The target is a DUF2564 family protein.

Target sequence: MAEHSDTSWKNDHPSTLLSNSVQRADHAVKQAMSNPVETAIEQAYNSIEHTENALLHAEHQQENMDTVEQNKQQLERMKQQLREV

Starting minibinder: SSEEEDEADEKAFEKVLKKIANSKDPKDKKKVKKIKKLLKKVDKKKRKRLYRLVRKMQRLDPDGKDLEWEARFIVQLAQSMAN

The predicted pose of the binder on its target:
């Protein structure tokens, strides 16, 4: 019996996963900017790392590249914001 | 993190401090003295977190060229963690 495909259920397309990760990182960076305690700073850096990994996967797939490029630019802005924390 | 990771994080941090201490800018060198003083006030558990965060910070300055920022980041974090 053929196994069910997981491609139908969720936001598991690399570009969608990237967009979700950018949204979570944006929230974490804004939290660190608002309250720069070590735990908030750590969460922001971890979120940036996760987003960088998601970006690499999305770039490897070479699909939805306009969206991928938009999220890449947002990631770079978030890195700049994090450097001001 | 494991003890081996903690030791690697600490060694990487010491290398960062040595790099900043060799900066051409005396303000950076002065921050090294401040960092060492602050770390005496940071408990062992928080120091491990600081070392790990410094490694993460280095990824935002991969060439290691912005010594002013690296030093400022470490001072800020050590101040936040110091009791």
């Amino acid at each position: 019996m053929a196994e069910h495909s997981d491609t139908s259920w969720k936001n598991d397309h690399p570009s969608t996963l990237l967009s979700n990760s950018v949204q979570r990182a944006d929230h974490a960076v804004k939290q660190a900017m608002s309250n720069p305690v070590e735990t908030a700073i750590e969460q922001a850096y971890n979120s940036i790392e996760h987003t960088e990994n998601a970006l690499l996967h999305a770039e490897h797939q070479q699909e939805n590249m306009d969206t991928v490029e938009q999220n890449k630019q947002q990631l770079e802005r978030m890195k700049q914001q994090l450097r001001e924390v | 993190s494991s003890e081996e990771e903690d030791e690697a994080d600490e060694k990487a941090f010491e290398k960062v401090l040595k790099k900043i201490a060799n900066s051409k800018d005396p303000k950076d060198k002065k921050k090294v003295k401040k960092i060492k003083k602050l770390l005496k006030k940071v408990d062992k558990k928080k120091r491990k977190r600081l070392y790990r965060l410094v490694r993460k910070m280095q990824r935002l300055d991969p060439d290691g060229k912005d010594l002013e920022w690296e030093a400022r980041f470490i001072v800020q974090l050590a101040q936040s963690m110091a009791n």

All structures and binding effects here were computed, and would need experiments to confirm them.

## Step 1: W69F

The binding call for W69F was a predicted gain. In binder helix 4, Trp69 had rested against target Arg83 and hydrogen-bonded to its backbone. Phenylalanine kept only the packing, while binder Leu77 reached target Ile41. The smaller ring may have let the helix settle closer. The mutation was carried forward.

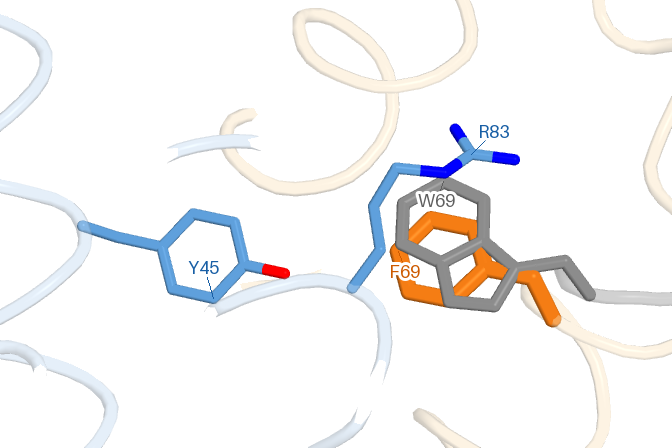
W69F near target Tyr45 and Arg83, with the old side chain gray, the new one orange and target residues blue. Dashes in these pictures mark polar contacts in a single prediction; the text goes by what most predictions agree on, which may be fewer bonds.

## Step 2: G64D

With G64D, predicted binding worsened sharply. Binder loop residue Gly64 had no lasting target contact, and aspartate added a salt bridge to target Arg83. However, binder Arg59 lost target Glu52, and binder Leu60 lost target Leu82 and its backbone hydrogen bond to Arg83. The loop may need glycine's flexibility, and Gly64 stayed.

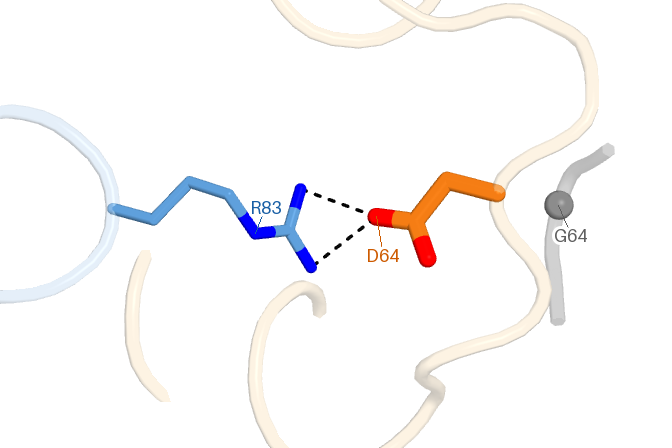
G64D beside target Arg83.

## Step 3: L60V and Q76R

The L60V and Q76R variant was predicted to bind tighter than the running best. In binder helix 3, Val60 kept target Tyr45, traded Leu82 and Arg83 for Ile48 and Glu49, and formed a backbone hydrogen bond with Lys79. In helix 4, Gln76 had touched target Ile41 and Val85; the longer Arg76 reached Pro36 and hydrogen-bonded to the Val85 backbone. Either could explain the gain, and both were kept.

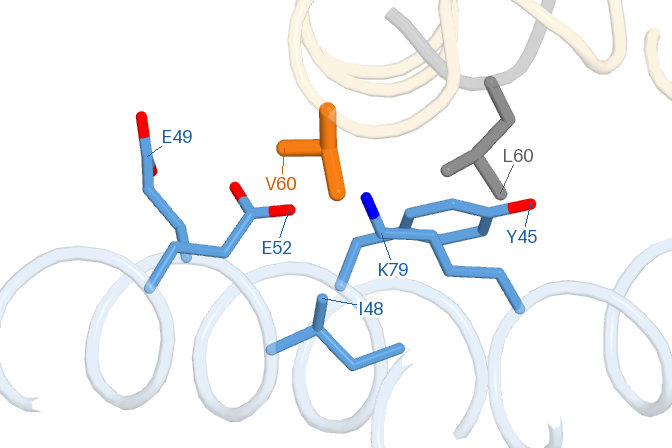
L60V among target Tyr45, Ile48, Glu49, Glu52 and Lys79, with the old binder overlaid on the new pose.

## Step 4: V60Y and R76N

V60Y with R76N seemed to hurt modelled binding badly. Binder Tyr60 hydrogen-bonded to target Glu52 but left Glu49, and the short Asn76 only grazed target Val85. Binder Asp61 also lost target Lys79 and Arg83. Salt bridges gained elsewhere evidently did not compensate, and the pair was dropped.

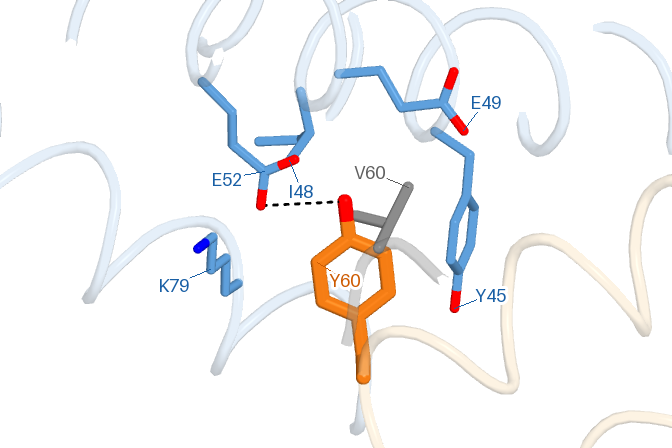
V60Y among target Tyr45, Ile48, Glu49, Glu52 and Lys79, with the old binder overlaid on the new pose.

## Step 5: L53I and D61H

The predicted outcome of L53I with D61H was no real change in binding. In binder helix 3, Ile53 added target Glu38 to leucine's contact with Glu42. In the loop, His61 replaced aspartate's salt bridge to target Arg83 with ring contacts and a hydrogen bond to Tyr45. Binder Lys56 and Leu77 lost target Tyr45 and Ile41 respectively, perhaps cancelling any benefit. The running best stood.

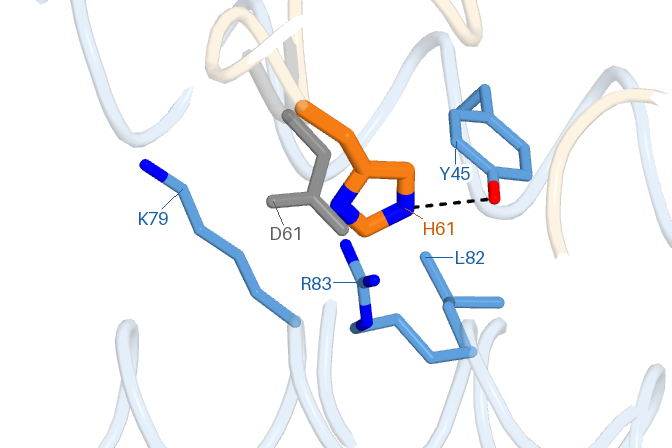
D61H with target Tyr45, Lys79, Leu82 and Arg83.

## Step 6: R52K, D61Q, R76D and L77F

The computed verdict on R52K, D61Q, R76D and L77F was greatly reduced binding. Binder Lys52 did not hold arginine's salt bridge to target Glu42, Gln61 only brushed target Lys79 and Arg83, and Asp76 left the interface. Phe77 met target Glu38 and Ile41 as leucine had. The lost polar contacts were plausible causes, though none was isolated. Nothing was retained.

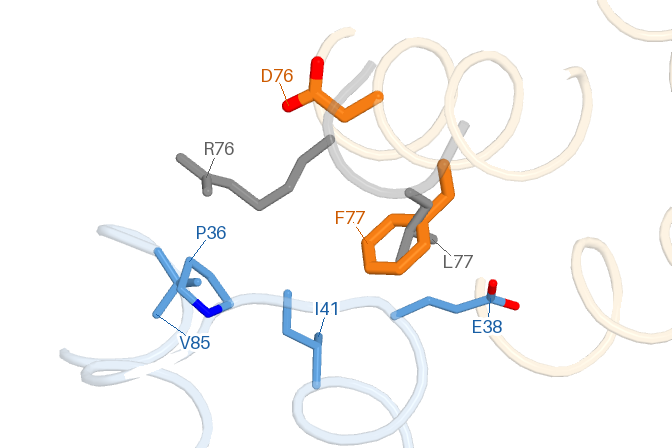
L77F and R76D near target Pro36, Glu38, Ile41 and Val85.

## Step 7: F69L, F73Y, R76K and S80A

The call for F69L, F73Y, R76K and S80A was a large predicted loss. These helix 4 positions had spanned the target site, from binder Phe69 on Arg83, through Phe73 on Ile41 and Tyr45, to Ser80 hydrogen-bonding with Glu38. Alanine cannot supply serine's hydroxyl, but the variant could not be placed reliably on the target, so its contacts offered no explanation. It was discarded.

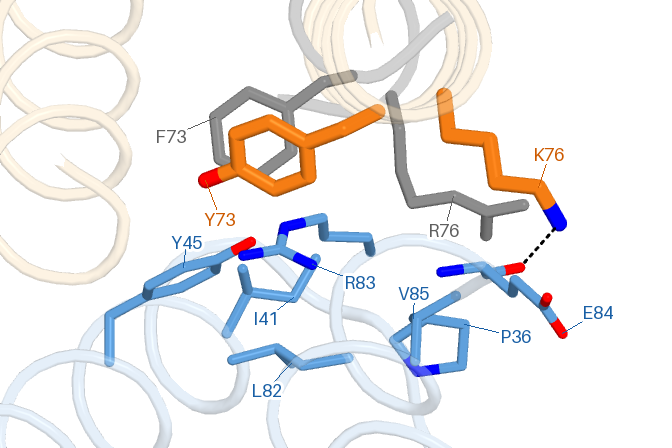
F73Y and R76K with target Pro36, Ile41, Tyr45, Leu82, Arg83, Glu84 and Val85.

## Step 8: R59N and V60L

Under R59N and V60L, predicted binding fell steeply. Short, neutral Asn59 gave up the binder's salt bridge from this position to target Glu49. Leu60 kept target Tyr45 and Ile48 but lost Glu49 and the backbone bond to Lys79. Binder Arg52 also released target Glu42, suggesting a wider loosening of helix 3. Neither mutation was kept.

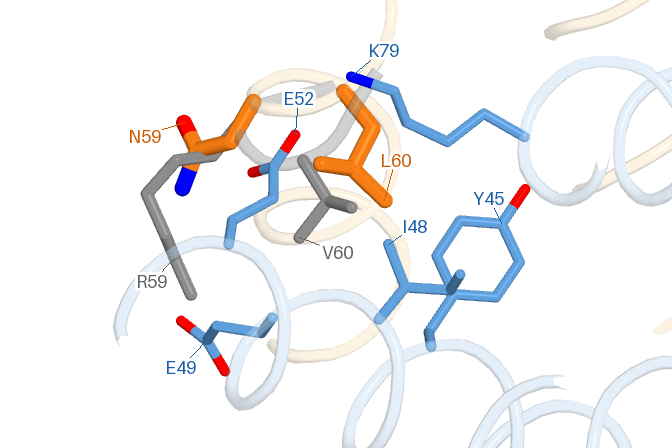
V60L and R59N facing target Tyr45, Ile48, Glu49, Glu52 and Lys79.

## Step 9: M81Y

Against the running best, the M81Y variant was predicted to bind more weakly. Late in binder helix 4, tyrosine lay against target Glu38 as methionine had. Yet binder Arg49 and Arg52 lost their salt bridges to target Glu38 and Glu42 respectively, so the phenol side chain may have disturbed this charged cluster. Met81 remained.

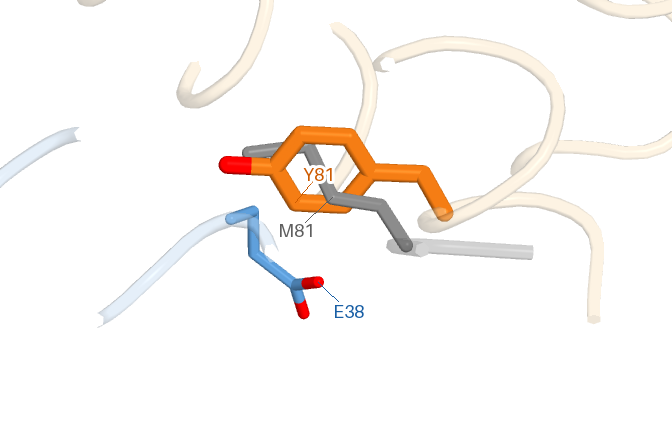
M81Y beside target Glu38.

## Step 10: R52N, R59A, V60I and F69I

R52N, R59A, V60I and F69I together appeared very harmful to computed binding. Replacing the binder's arginines removed their bridges to target Glu42 and Glu49. Ile60 shifted from target Ile48 toward Leu82, and Ile69 scarcely reached target Arg83. Poorer charge pairing and looser packing may both have contributed, and the set was rejected.

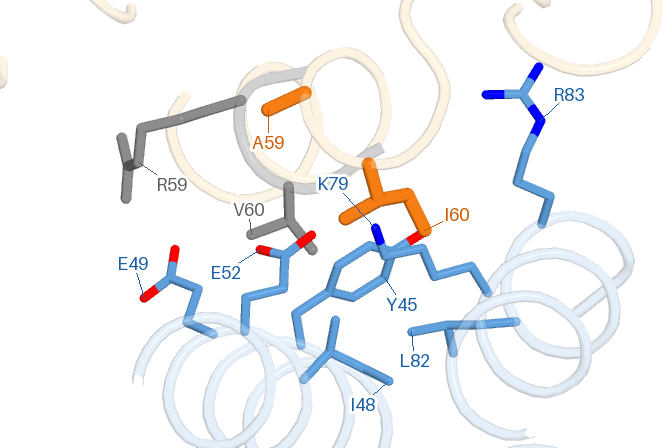
V60I and R59A with target Tyr45, Ile48, Glu49, Glu52, Lys79, Leu82 and Arg83.

## Step 11: L53I, F73W, L77I and M81N

The outcome of L53I, F73W, L77I and M81N was a predicted loss of binding. Binder Ile53 again added target Glu38. Trp73 left target Tyr45 for Glu38 and the Pro36 backbone, Ile77 lost target Ile41, and Asn81 made no lasting contact. Binder Ser80 also lost its hydrogen bonds to Glu38, so the bulky indole or the polar asparagine may have unseated helix 4. None was adopted.

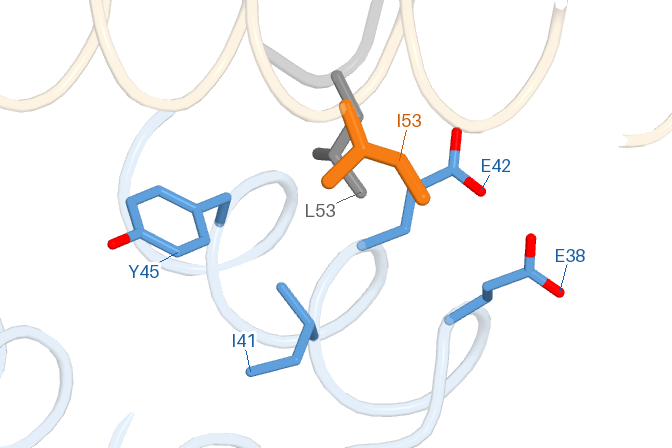
L53I near target Glu38, Ile41, Glu42 and Tyr45.

## Step 12: D61E and R72K

The verdict on D61E with R72K was much weaker predicted binding. Binder Glu61 kept the salt bridge to target Arg83 but left Lys79. In helix 4, Lys72 lost arginine's hydrogen bond to the Arg83 backbone, perhaps because an amine has less reach and fewer donors than a guanidinium group. Both charges were preserved, which pointed to geometry as the problem. The pair was dropped.

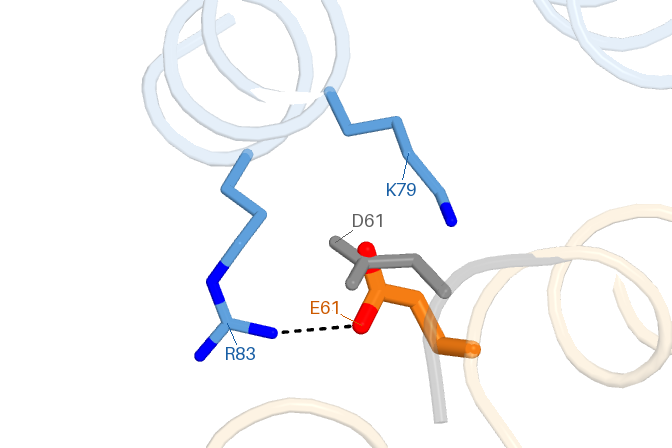
D61E with target Lys79 and Arg83.

## Step 13: R52E and L53I

The binding call for R52E with L53I was a predicted loss. Binder Glu52 put a negative charge beside target Glu42, where arginine had formed a salt bridge. Ile53 preserved leucine's contact with Glu42, making repulsion the likelier cause, even though binder Lys56 picked up a bridge to that glutamate. The running best was unchanged.

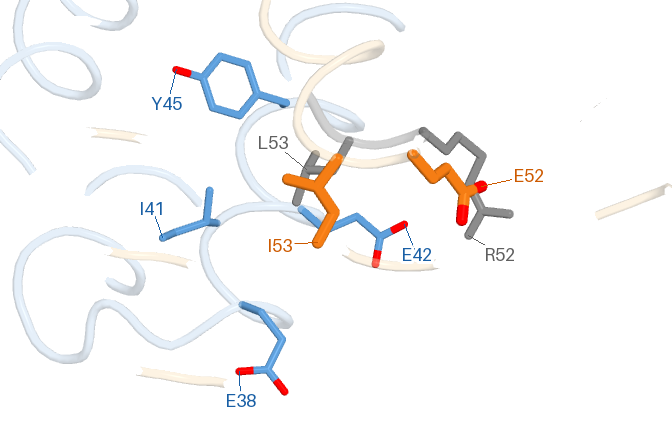
L53I and R52E near target Glu38, Ile41, Glu42 and Tyr45.

## Step 14: L53I, D61H, F73L and M81L

With L53I, D61H, F73L and M81L, predicted binding improved. Binder His61 again hydrogen-bonded to target Tyr45, while binder Asp63 took up a salt bridge to target Arg83. Ile53, Leu73 and Leu81 kept their predecessors' partners. Since L53I with D61H had been neutral in step 5, one or both new leucines probably mattered, perhaps through a closer fit that the contacts did not reveal. All four were carried forward.

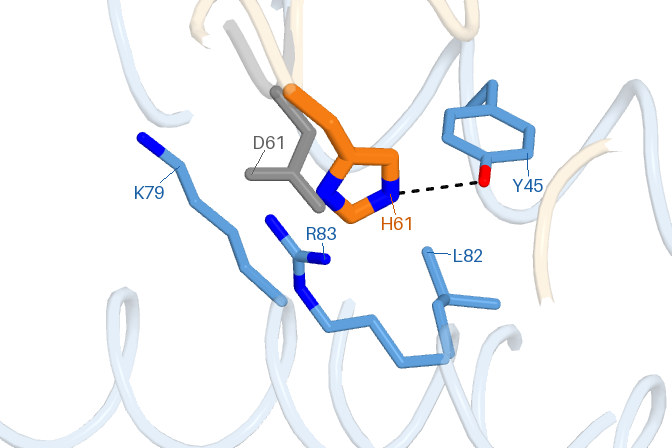
D61H among target Tyr45, Lys79, Leu82 and Arg83.

## Step 15: D66W and R76I

The D66W and R76I variant was predicted to bind about as well as the running best. In the binder loop, Trp66 lay against target Arg83 in place of a salt bridge. Binder Asp63 lost its bridge too, while His61 gained a hydrogen bond to Arg83. Ile76 kept target Pro36 and Val85 without arginine's hydrogen bond, suggesting that nonpolar contact could suffice there. The pair was not adopted.

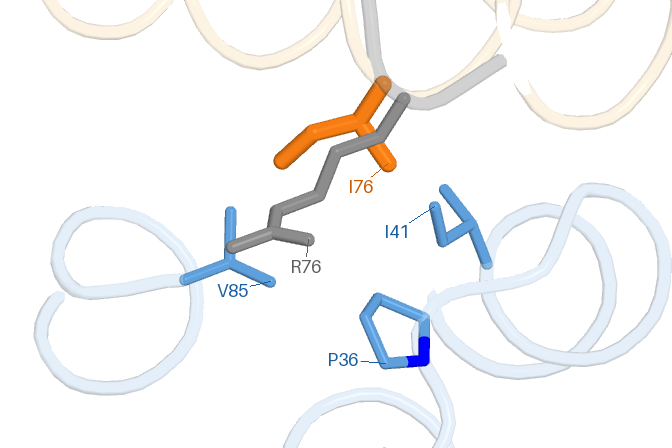
R76I with target Pro36, Ile41 and Val85.

## Step 16: R76M and L81F

R76M with L81F seemed not to matter for modelled binding. Binder Met76 also covered target Pro36 and Val85, and Phe81 kept leucine's contact with target Glu38. Binder Arg49 lost Glu38 while Lys56 gained a bridge to target Glu49, possibly an even exchange. Neither mutation was kept.

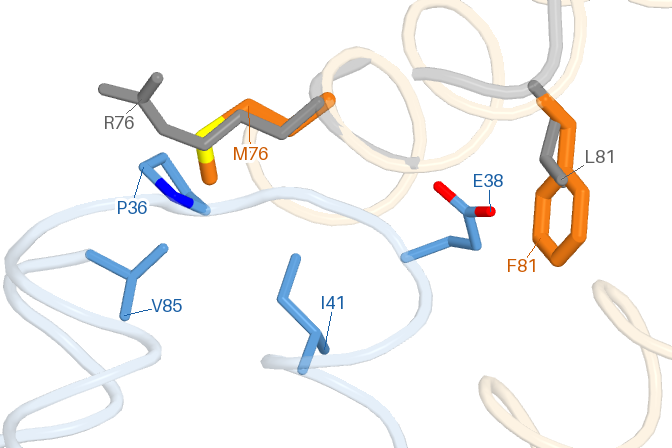
R76M and L81F near target Pro36, Glu38, Ile41 and Val85.

## The resulting design

The best design overall came from step 14 and carried L53I, L60V, D61H, W69F, F73L, Q76R and M81L. It was predicted to bind far better than the start, with a confidently modelled interface.

Final sequence: SSEEEDEADEKAFEKVLKKIANSKDPKDKKKVKKIKKLLKKVDKKKRKRLYRIVRKMQRVHPDGKDLEFEARLIVRLAQSLAN

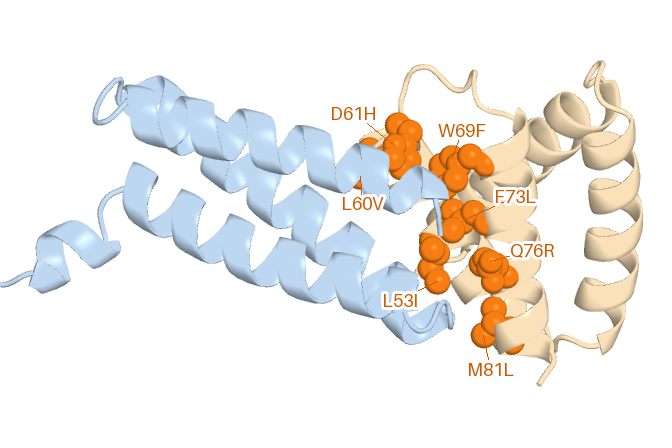
The final complex, with the target pale blue, the binder pale orange and side chains that differ from the start as orange spheres.

## What the target wants

The predictions favored positive charge along binder helix 3, with Arg49, Arg52 and Arg59 facing target Glu38, Glu42 and Glu49. Around target Ile41 and Tyr45 they favored modest nonpolar side chains: Met57, Val60, Leu73 and Leu77. Binder His61 could add a hydrogen bond to Tyr45, and Ser80 and Leu81 suited target Glu38.

Target Arg83 was best met by binder Phe69, with Arg72 bonding to its backbone and loop residues Asp63 and Asp66 pairing with its charge. Binder position 76 appeared to need a side chain able to cover target Pro36 and Val85, whether arginine, isoleucine or methionine.

The predictions argued against aspartate in place of binder Gly64 and tyrosine at 81, each tested alone. Less certainly, because other mutations came with them, they disfavored losing arginine at 52, 59 or 72, enlarging Val60, and placing short polar residues at 76. A new salt bridge or hydrogen bond was no assurance of better predicted binding when neighboring contacts were lost.